# Nanobody edits against a dCMP deaminase family protein

The starting design was a nanobody modelled against a dCMP deaminase family protein from a Neisseriaceae bacterium. All structures and binding effects described here were computed, and none was measured.

Target: MEYQQKWDQRLLDMAQFVSGWSKDPSTQVGAVIVDEDNRIVSVGYNGFAKKVKDCKNRLNNRDIKYKMIVHGEINAILFANKSTKGCTLYTYPFMPCSNCAPIIINSGIKRVVSYLDNNPRWTESFKLSTEQFSEAEVELILVERKKS

Starting nanobody: QVQLQESGGGLVQAGGSLRLSCAASERTFSNLVMGWFRQGPGKEREFAAAIDWVFGFTYYADSVKGRFTISRDNDKNTVYLQMNSLKPDDTAVYYCAASKFFSTGRNSLEEGYDYWGQGTQVTVSS

This is the structural model for those sequences.
């Protein structure tokens, strides 16, 4: 428990660092996938598909952006050079949404670690993600942010 | 630091009911999951029930499903265990526990909990 909690914090810090690469003007999401030895398998951040123009007109048009953007955790799964079966996924700033949860489950990821987020706008989506992870025996861990 | 104080234990006849309470010293992210464990005479401590503060999900051991109900009072920072249809096999010391993080895989495991109360005795007589 204590050993893995230290690694969980390190890898959440890395997901935060990766989130800063996103061009999304509102929500920047970072993801890190590691194997059972805590070796990095992949990273990802939210953005448009490779070679698709991510110009400001598209990024600032919410309707277009939501239809074209790929979530950071999905990119991390797709960019992995080896199977993600049995791996742990770290996401920042919050846990995966209800649309991403089934993809994460089918990728073979066994453990998801994120920060707790209290935004009521996303509560239903996060509740549905938690139900899916629980039924699929994917462990979800939500940790508090520390200010000091 | 969270301090936990159990109350409500005692002696009750089989078929009766008791309500246990566990008051936490503060409502913070440090008690995202609160639960009850019990240890009967000559037995290992076992999980009974838990509730999370994040989504309000409840979790029960098979041995208590349908008879025990866990609930939380948001204003009093207190968790309750309503125990109905009590049996002599429910005789145990009941411990309140709290975790500083949410986990879907550890709510029934002792190692998933960071803070423990001192326990309250429940005795069910025939």
């Amino acid at each position: 428990m204590e050993y893995q909690q230290k690694w969980d914090q390190r890898l959440l810090d890395m997901a935060q660092f990766v989130s800063g690469w996103s061009k999304d003007p509102s929500t920047q999401v970072g993801a890190v996938i590691v194997d059972e030895d805590n070796r990095i398998v992949s990273v990802g951040y939210n953005g448009f598909a490779k070679k698709v123009k991510d110009c400001k007109n598209r990024l600032n048009n919410r309707d277009i952006k939501y239809k074209m953007i790929v979530h950071g955790e999905i990119n991390a799964i797709l960019f992995a050079n080896k199977s993600t079966k049995g791996c742990t996924l770290y996401t920042y700033p919050f846990m995966p949404c209800s649309n991403c949860a089934p993809i994460i489950i089918n990728s073979g990821i066994k453990r998801v670690v994120s920060y707790l987020d209290n935004n009521p706008r996303w509560t239903e989506s996060f509740k549905l993600s938690t139900e899916q992870f629980s039924e699929a025996e994917v462990e979800l861990i939500l940790v508090e942010r520390k200010k000091s | 630091q969270v301090q936990l104080q159990e109350s409500g234990g005692g002696l009750v006849q089989a078929g009766g009911s008791l309500r246990l309470s566990c008051a936490a010293s503060e409502r913070t992210f440090s008690n995202l999951v609160m639960g009850w464990f019990r240890q009967g005479p000559g037995k290992e401590r076992e999980f009974a029930a838990a509730i999370d503060w994040v989504f309000g999900f409840t979790y029960y051991a098979d041995s208590v499903k349908g008879r025990f109900t866990i609930s939380r009072d948001n204003d009093k920072n207190t968790v309750y265990l309503q125990m109905n249809s009590l049996k002599p096999d429910d005789t145990a010391v009941y411990y309140c526990a709290a975790s500083k993080f949410f986990s879907t895989g550890r709510n029934s495991l002792e190692e998933g909990y960071d803070y423990w109360g001192q326990g309250t005795q429940v005795t069910v007589s025939s």

Numbering is sequential along each chain. The nanobody's CDR3 lay along a target strand, where F102 and T104 made backbone hydrogen bonds with target L142 and L140. In CDR2, F55 and F57 covered a target helix around K127 and T130. Binder F29, L32 and V54 gathered around L116 in a target loop.

## R to G at position 106

Binder R106, in CDR3, formed a salt bridge with target E139, touched M1 and lay near the like-charged R111. The calculation disfavored glycine, and the starting design stayed. The mutant had no reliable pose, perhaps because the salt bridge mattered in this version of the loop.

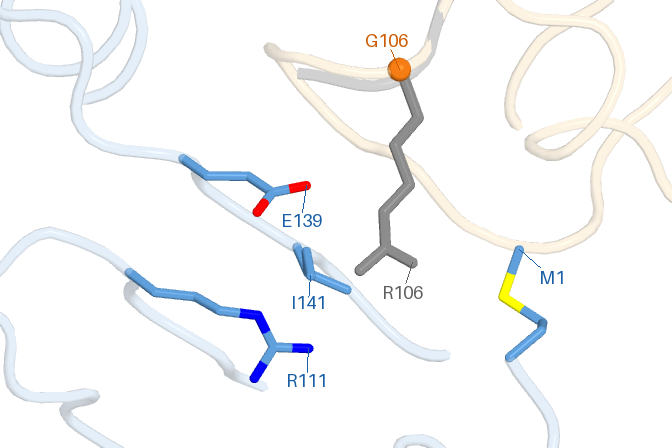
R to G at position 106 near target M1, R111 and E139, with the old side chain gray, the new one orange and target residues blue. Dashes in these pictures mark polar contacts in a single prediction; a bond that most other predictions lack is treated as absent in the text.

## F to D at position 29, T to L at 104, G to R at 105

Binder F29 rested against target L116, N118 and E144. T104 hydrogen-bonded to the L140 backbone, and G105 grazed E139. Together the edits were predicted to improve binding, and all were carried forward.

L104 kept the backbone pairing with L140, added a backbone hydrogen bond to E139, and packed against T130, F133, S134 and L140. R105 reached E137 and E139. D29 only brushed E144, while binder F102 left T130 and R106 lost both its salt bridge and its closeness to R111. Leucine filling the largely nonpolar space between helix and strand may explain the gain, but no edit was isolated.

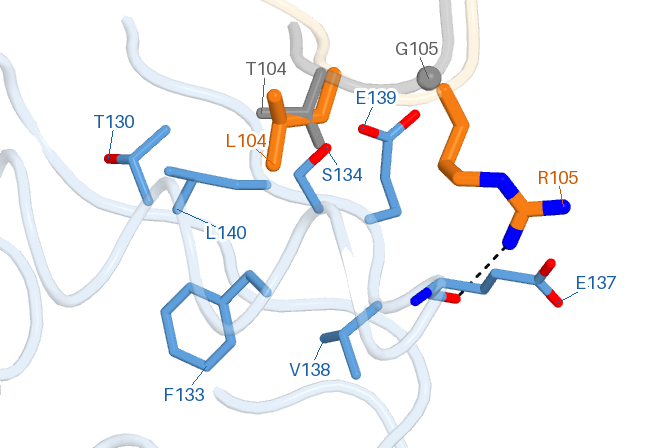
T to L at position 104 and G to R at 105, with target T130, F133, S134 and E137 to L140.

## R to Y at position 105

Binder R105 lay against target E137 and E139, hydrogen-bonding with both. This mutant ranked far worse than the best design so far. Tyrosine still touched both and added V138, so lost contact was not the explanation. These acidic neighbors probably suited a flexible, positive side chain better.

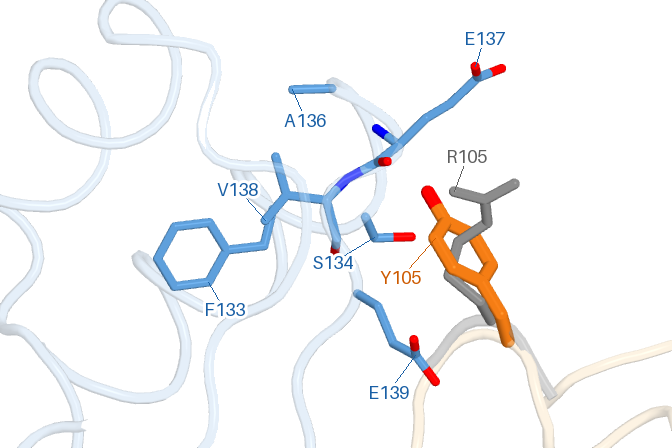
R to Y at position 105, beside target E137, V138 and E139.

## F to L at position 55

Binder F55 covered F126, K127 and T130 on the target helix. Leucine was predicted to be deleterious. It kept F126 and made a backbone hydrogen bond to K127 but no longer packed on K127 or T130, and binder F57 lost E131. The broader ring probably spanned the helix better.

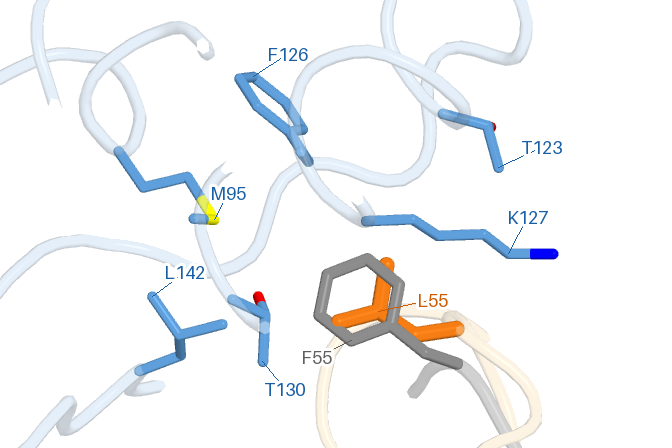
F to L at position 55, facing target F126, K127 and T130.

## F to M at position 101, F to I at 102, R to W at 106

Binder F101 skimmed target Q5 and L142, F102 packed on L140 and L142 while pairing with the L142 backbone, and R106 touched M1. The calculation strongly disfavored the combination. No dependable pose emerged; losing the ring at 102 may have contributed.

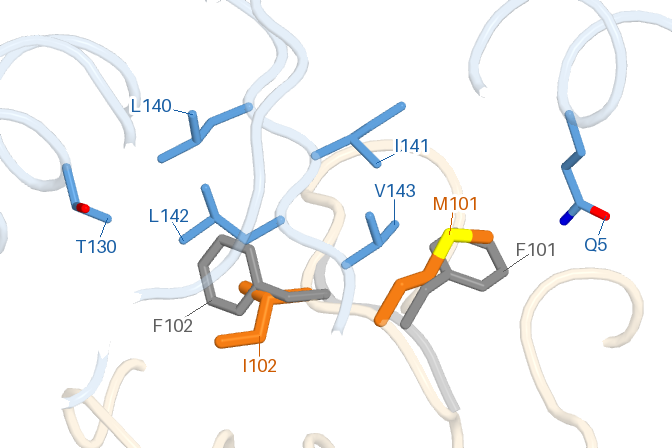
F to M at position 101 and F to I at 102, near target Q5 and L140 to V143.

## F to I at position 101

Binder F101 had only marginal contact with target Q5 and L142. Isoleucine was predicted to be beneficial, and this mutant became the best design so far. I101 settled against Q5 and V143, suggesting that a compact, branched side chain fitted the strand's edge better than a ring.

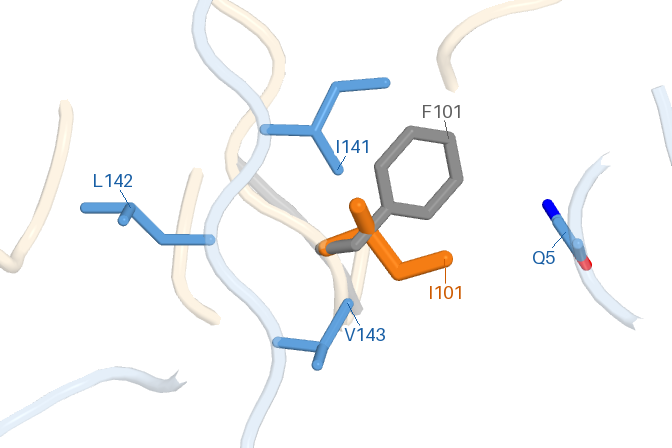
F to I at position 101, with target Q5, L142 and V143.

## W to F at position 53, L to T at 104, R to T at 105

Binder W53 had no persistent target contact, L104 bridged helix and strand, and R105 lay along target E137 to E139. The mutant ranked worse. F53 remained out of contact, and T105 touched only E139. T104 held the strand but lost the helix, although binder F102 regained T130. The shorter CDR3 side chains probably covered too little surface.

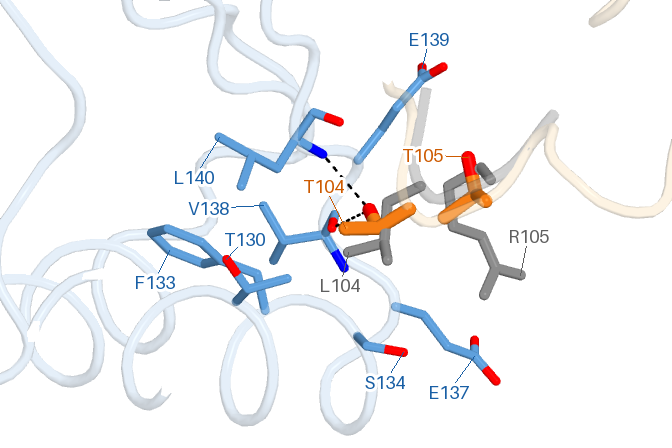
L to T at position 104 and R to T at 105, near target T130, F133, E139 and L140.

## S to D at position 30

Binder S30, in CDR1, grazed target E144. The edit was predicted to be neutral and was not kept. D30 made no lasting contact, consistent with a peripheral position. Elsewhere, binder R106 gained target M1, while F55 lost T130 and R105 lost E137.

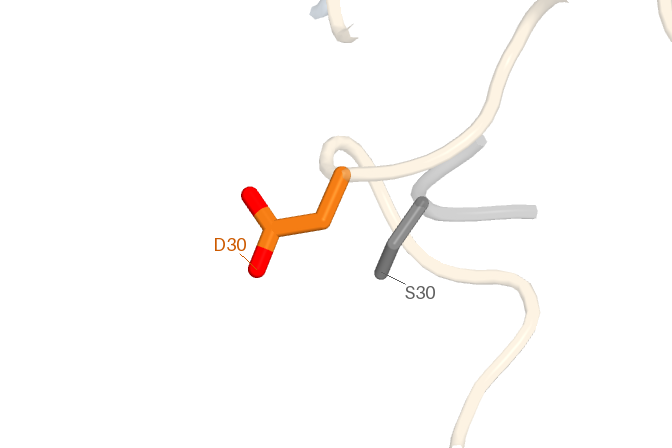
S to D at position 30, with the old binder laid onto the new pose and no target residue close enough to draw.

## D to E at position 29, L to M at 32, S to I at 103

Binder D29 brushed target E144, L32 packed against L116, and S103 hydrogen-bonded to E139. These edits were predicted to impair binding severely, and the mutant's placement was uncertain. Isoleucine lacks serine's hydroxyl, one plausible cause among the three changes.

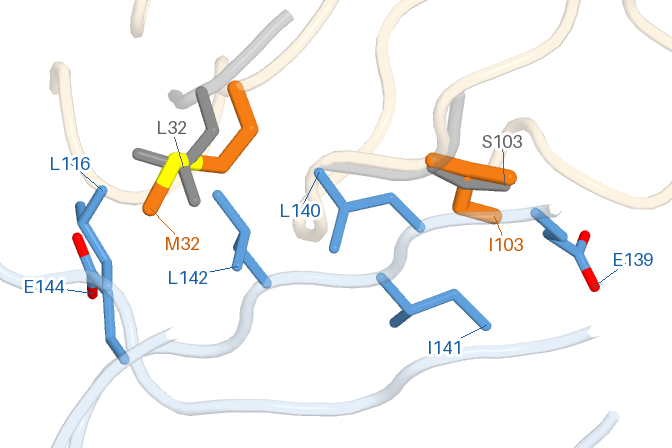
L to M at position 32 and S to I at 103, with target L116 and E139 to L142.

## F to Y at position 57, L to F at 104, R to H at 105

Binder F57 lay on target K127, T130 and E131, L104 sat between helix and strand, and R105 ran along E137 to E139. This mutant ranked far worse. Y57 traded its packing for a hydrogen bond to E131, and H105 still touched E137 and E139. F104 kept T130 and S134 but lost its strand hydrogen bonds, while binder L32 and I101 lost target L116 and V143. The bulkier ring at 104 may have displaced the loop.

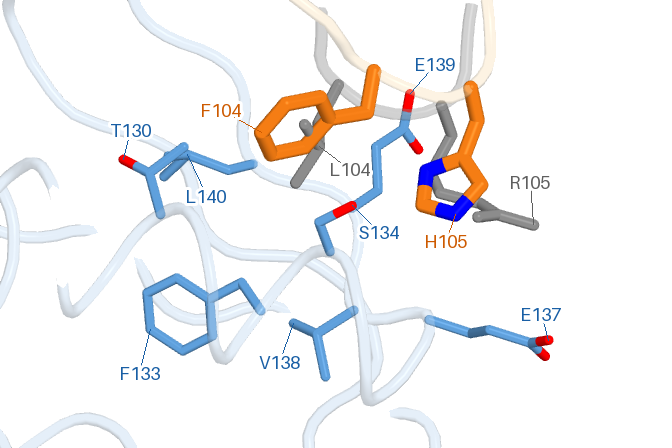
L to F at position 104 and R to H at 105, with target T130, S134, E137, E139 and L140.

## N to V at position 31, W to F at 53, R to G at 106

Binder N31 and W53 had no stable target contacts, and R106 by now only grazed E139. The calculation favored this mutant, and all three edits were carried forward. None made a new contact, and binder R105 lost E137, so the contacts did not explain the gain. Unlike in the first mutant, R106 had no salt bridge to lose, which may have made glycine acceptable.

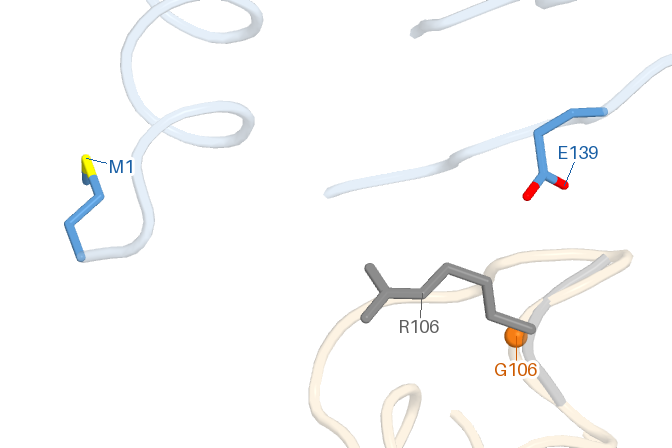
R to G at position 106, near target M1 and E139.

## I to M at position 101, R to K at 105, G to L at 106

Binder I101 packed against target V143, R105 packed on E139 and made a backbone hydrogen bond to it, and G106 skimmed E139. The set was predicted to be deleterious. M101 shifted to I141, K105 kept only the hydrogen bond, and L106 added nothing. Poorer packing at 101 or 105 may have been responsible.

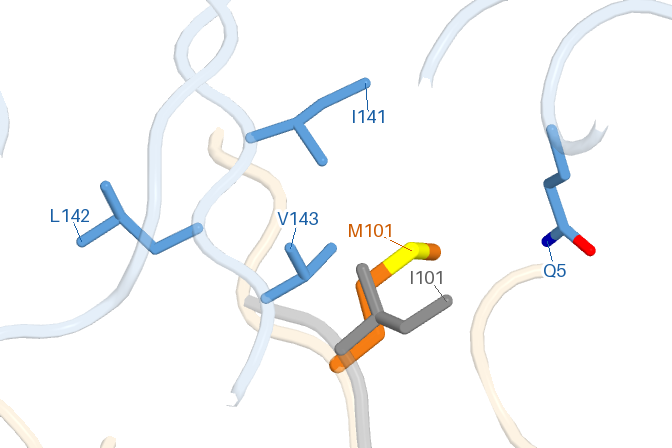
I to M at position 101, beside target I141 and V143.

## E to K at position 111

Binder E111, in CDR3, had no regular contact with the target. Reversing its charge left the ranking essentially unchanged, and the edit was dropped. Lysine also stayed clear, which probably explained the indifference.

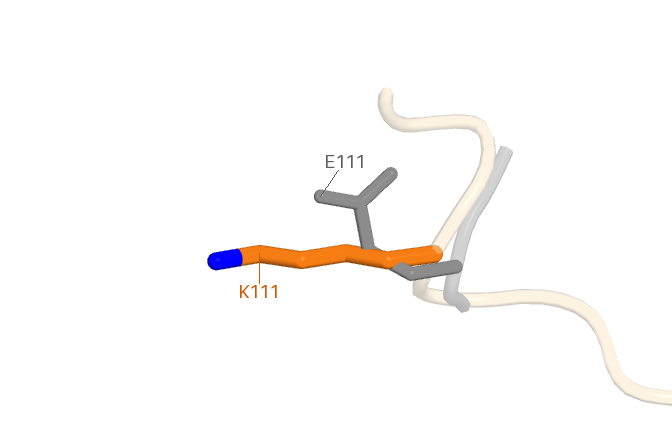
E to K at position 111, with no target residue near enough to draw.

## V to A at position 33, E to K at 111, G to T at 112

None of these binder residues consistently touched the target. The mutant was predicted to be neutral and was not adopted. K111 grazed target M1, while A33 and T112 stayed clear. Binder S30 gained E144 and R105 gained E137 and V138, apparently to little effect.

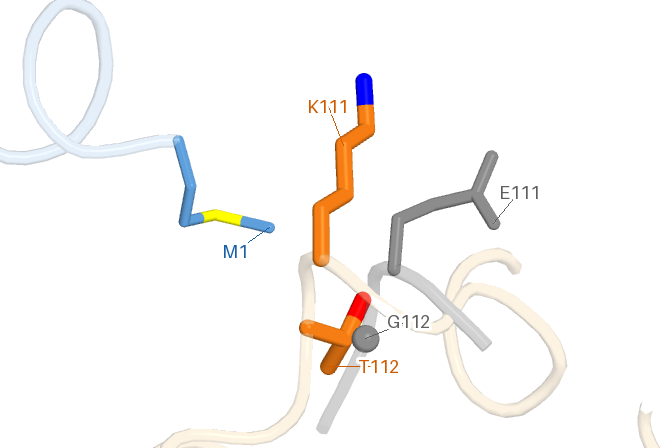
E to K at position 111 and G to T at 112, with target M1.

## F to Y at position 55, F to L at 102, L to D at 104

Binder F55 covered target F126, K127, T130 and L142, F102 held L140 and L142, and L104 bridged helix and strand. The calculation heavily disfavored these edits and yielded no trustworthy pose. They altered three hydrophobic anchors at once, and placing aspartate beside target F133 and L140 was plausibly costly.

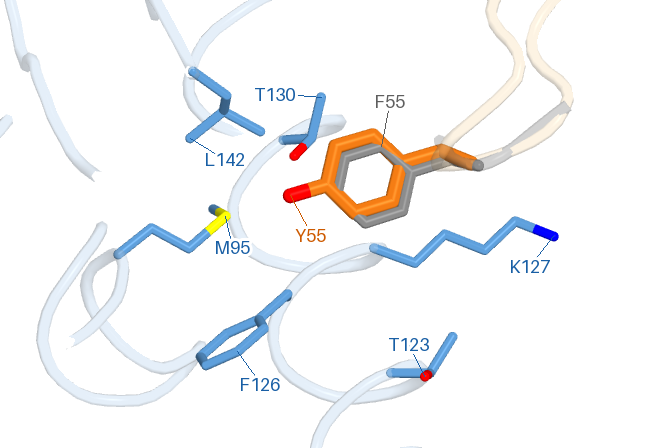
F to Y at position 55, with the mutant laid onto the earlier design's pose near target F126, K127, T130 and L142.

## G to T at position 112

Binder G112 made no sustained target contact. Threonine was predicted to leave binding about the same and was not retained. It too stayed off the target, and binder R105 again picked up E137 and V138 without evident benefit.

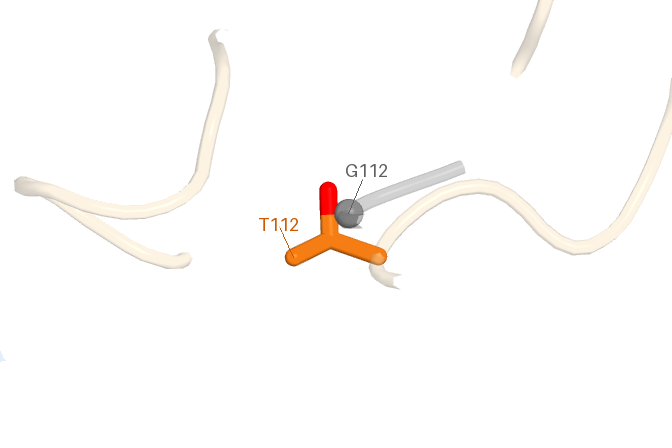
G to T at position 112, with no target residue within drawing range.

## M to V at position 34

Binder M34, in CDR1, lay outside the interface. The mutant ranked about level with the best design so far, which stayed. Valine likewise made no steady contact, consistent with the neutral prediction.

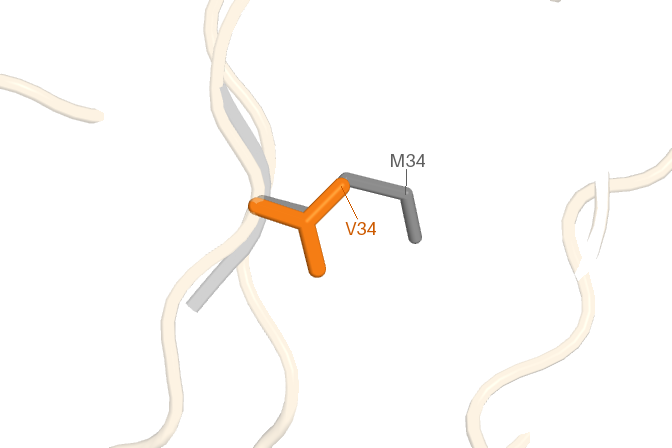
M to V at position 34, with no target residue close enough to show.

## S to K at position 30, L to I at 32, L to F at 104

Binder S30 brushed target E144, L32 rested on L116, and L104 packed between helix and strand while pairing with the L140 backbone. The edits were predicted to impair binding greatly. K30 and I32 kept their predecessors' contacts. F104 packed extensively but again lost the L140 backbone pairing, suggesting that the ring was too large, although it was never tested alone.

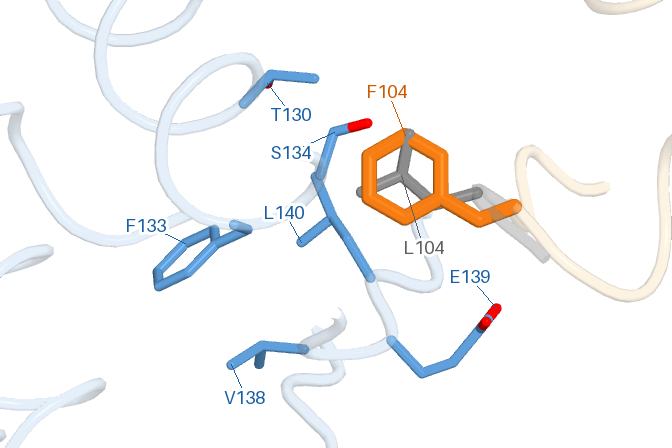
L to F at position 104, among target T130, F133, S134, E139 and L140.

## The final design and what the target wants

The best design overall carried D29, V31, F53, I101, L104, R105 and G106. It ranked far better than the start, with a confidently predicted interface.

Final nanobody: QVQLQESGGGLVQAGGSLRLSCAASERTDSVLVMGWFRQGPGKEREFAAAIDFVFGFTYYADSVKGRFTISRDNDKNTVYLQMNSLKPDDTAVYYCAASKIFSLRGNSLEEGYDYWGQGTQVTVSS

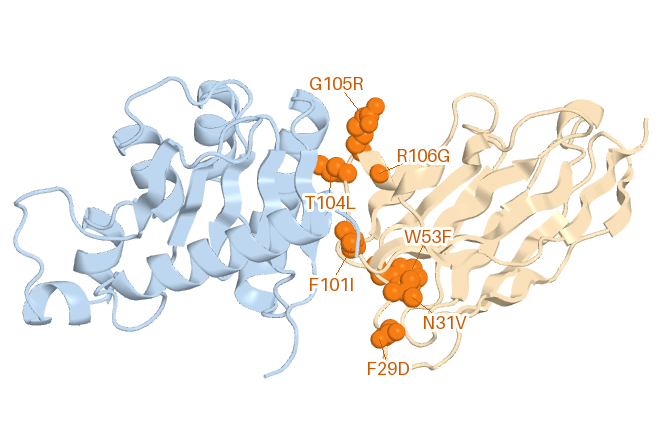
The final complex, with the target pale blue, the binder pale orange and side chains that differ from the start as orange spheres.

The predictions favored a CDR3 paired backbone to backbone with target L140 and L142, with nonpolar side chains fitted around it: isoleucine at binder position 101 against V143, phenylalanine at 102 on the strand, and leucine at 104 between strand and helix. Binder S103 and R105 supplied polar partners for target E139. Binder F55 and F57 covered the helix, while L32 and V54 held target L116. Single edits supported the choices at 55, 101 and 105; the others rested on contacts or combined edits.

The calculations argued against leucine at 55 and tyrosine at 105 and, less directly, against aromatic, acidic or smaller residues at 104. Removing R106 was disfavored while it held a salt bridge, and single edits at 30, 34, 111 and 112 offered little. Added contacts did not reliably improve predicted binding, and the favored designs all preserved the strand pairing.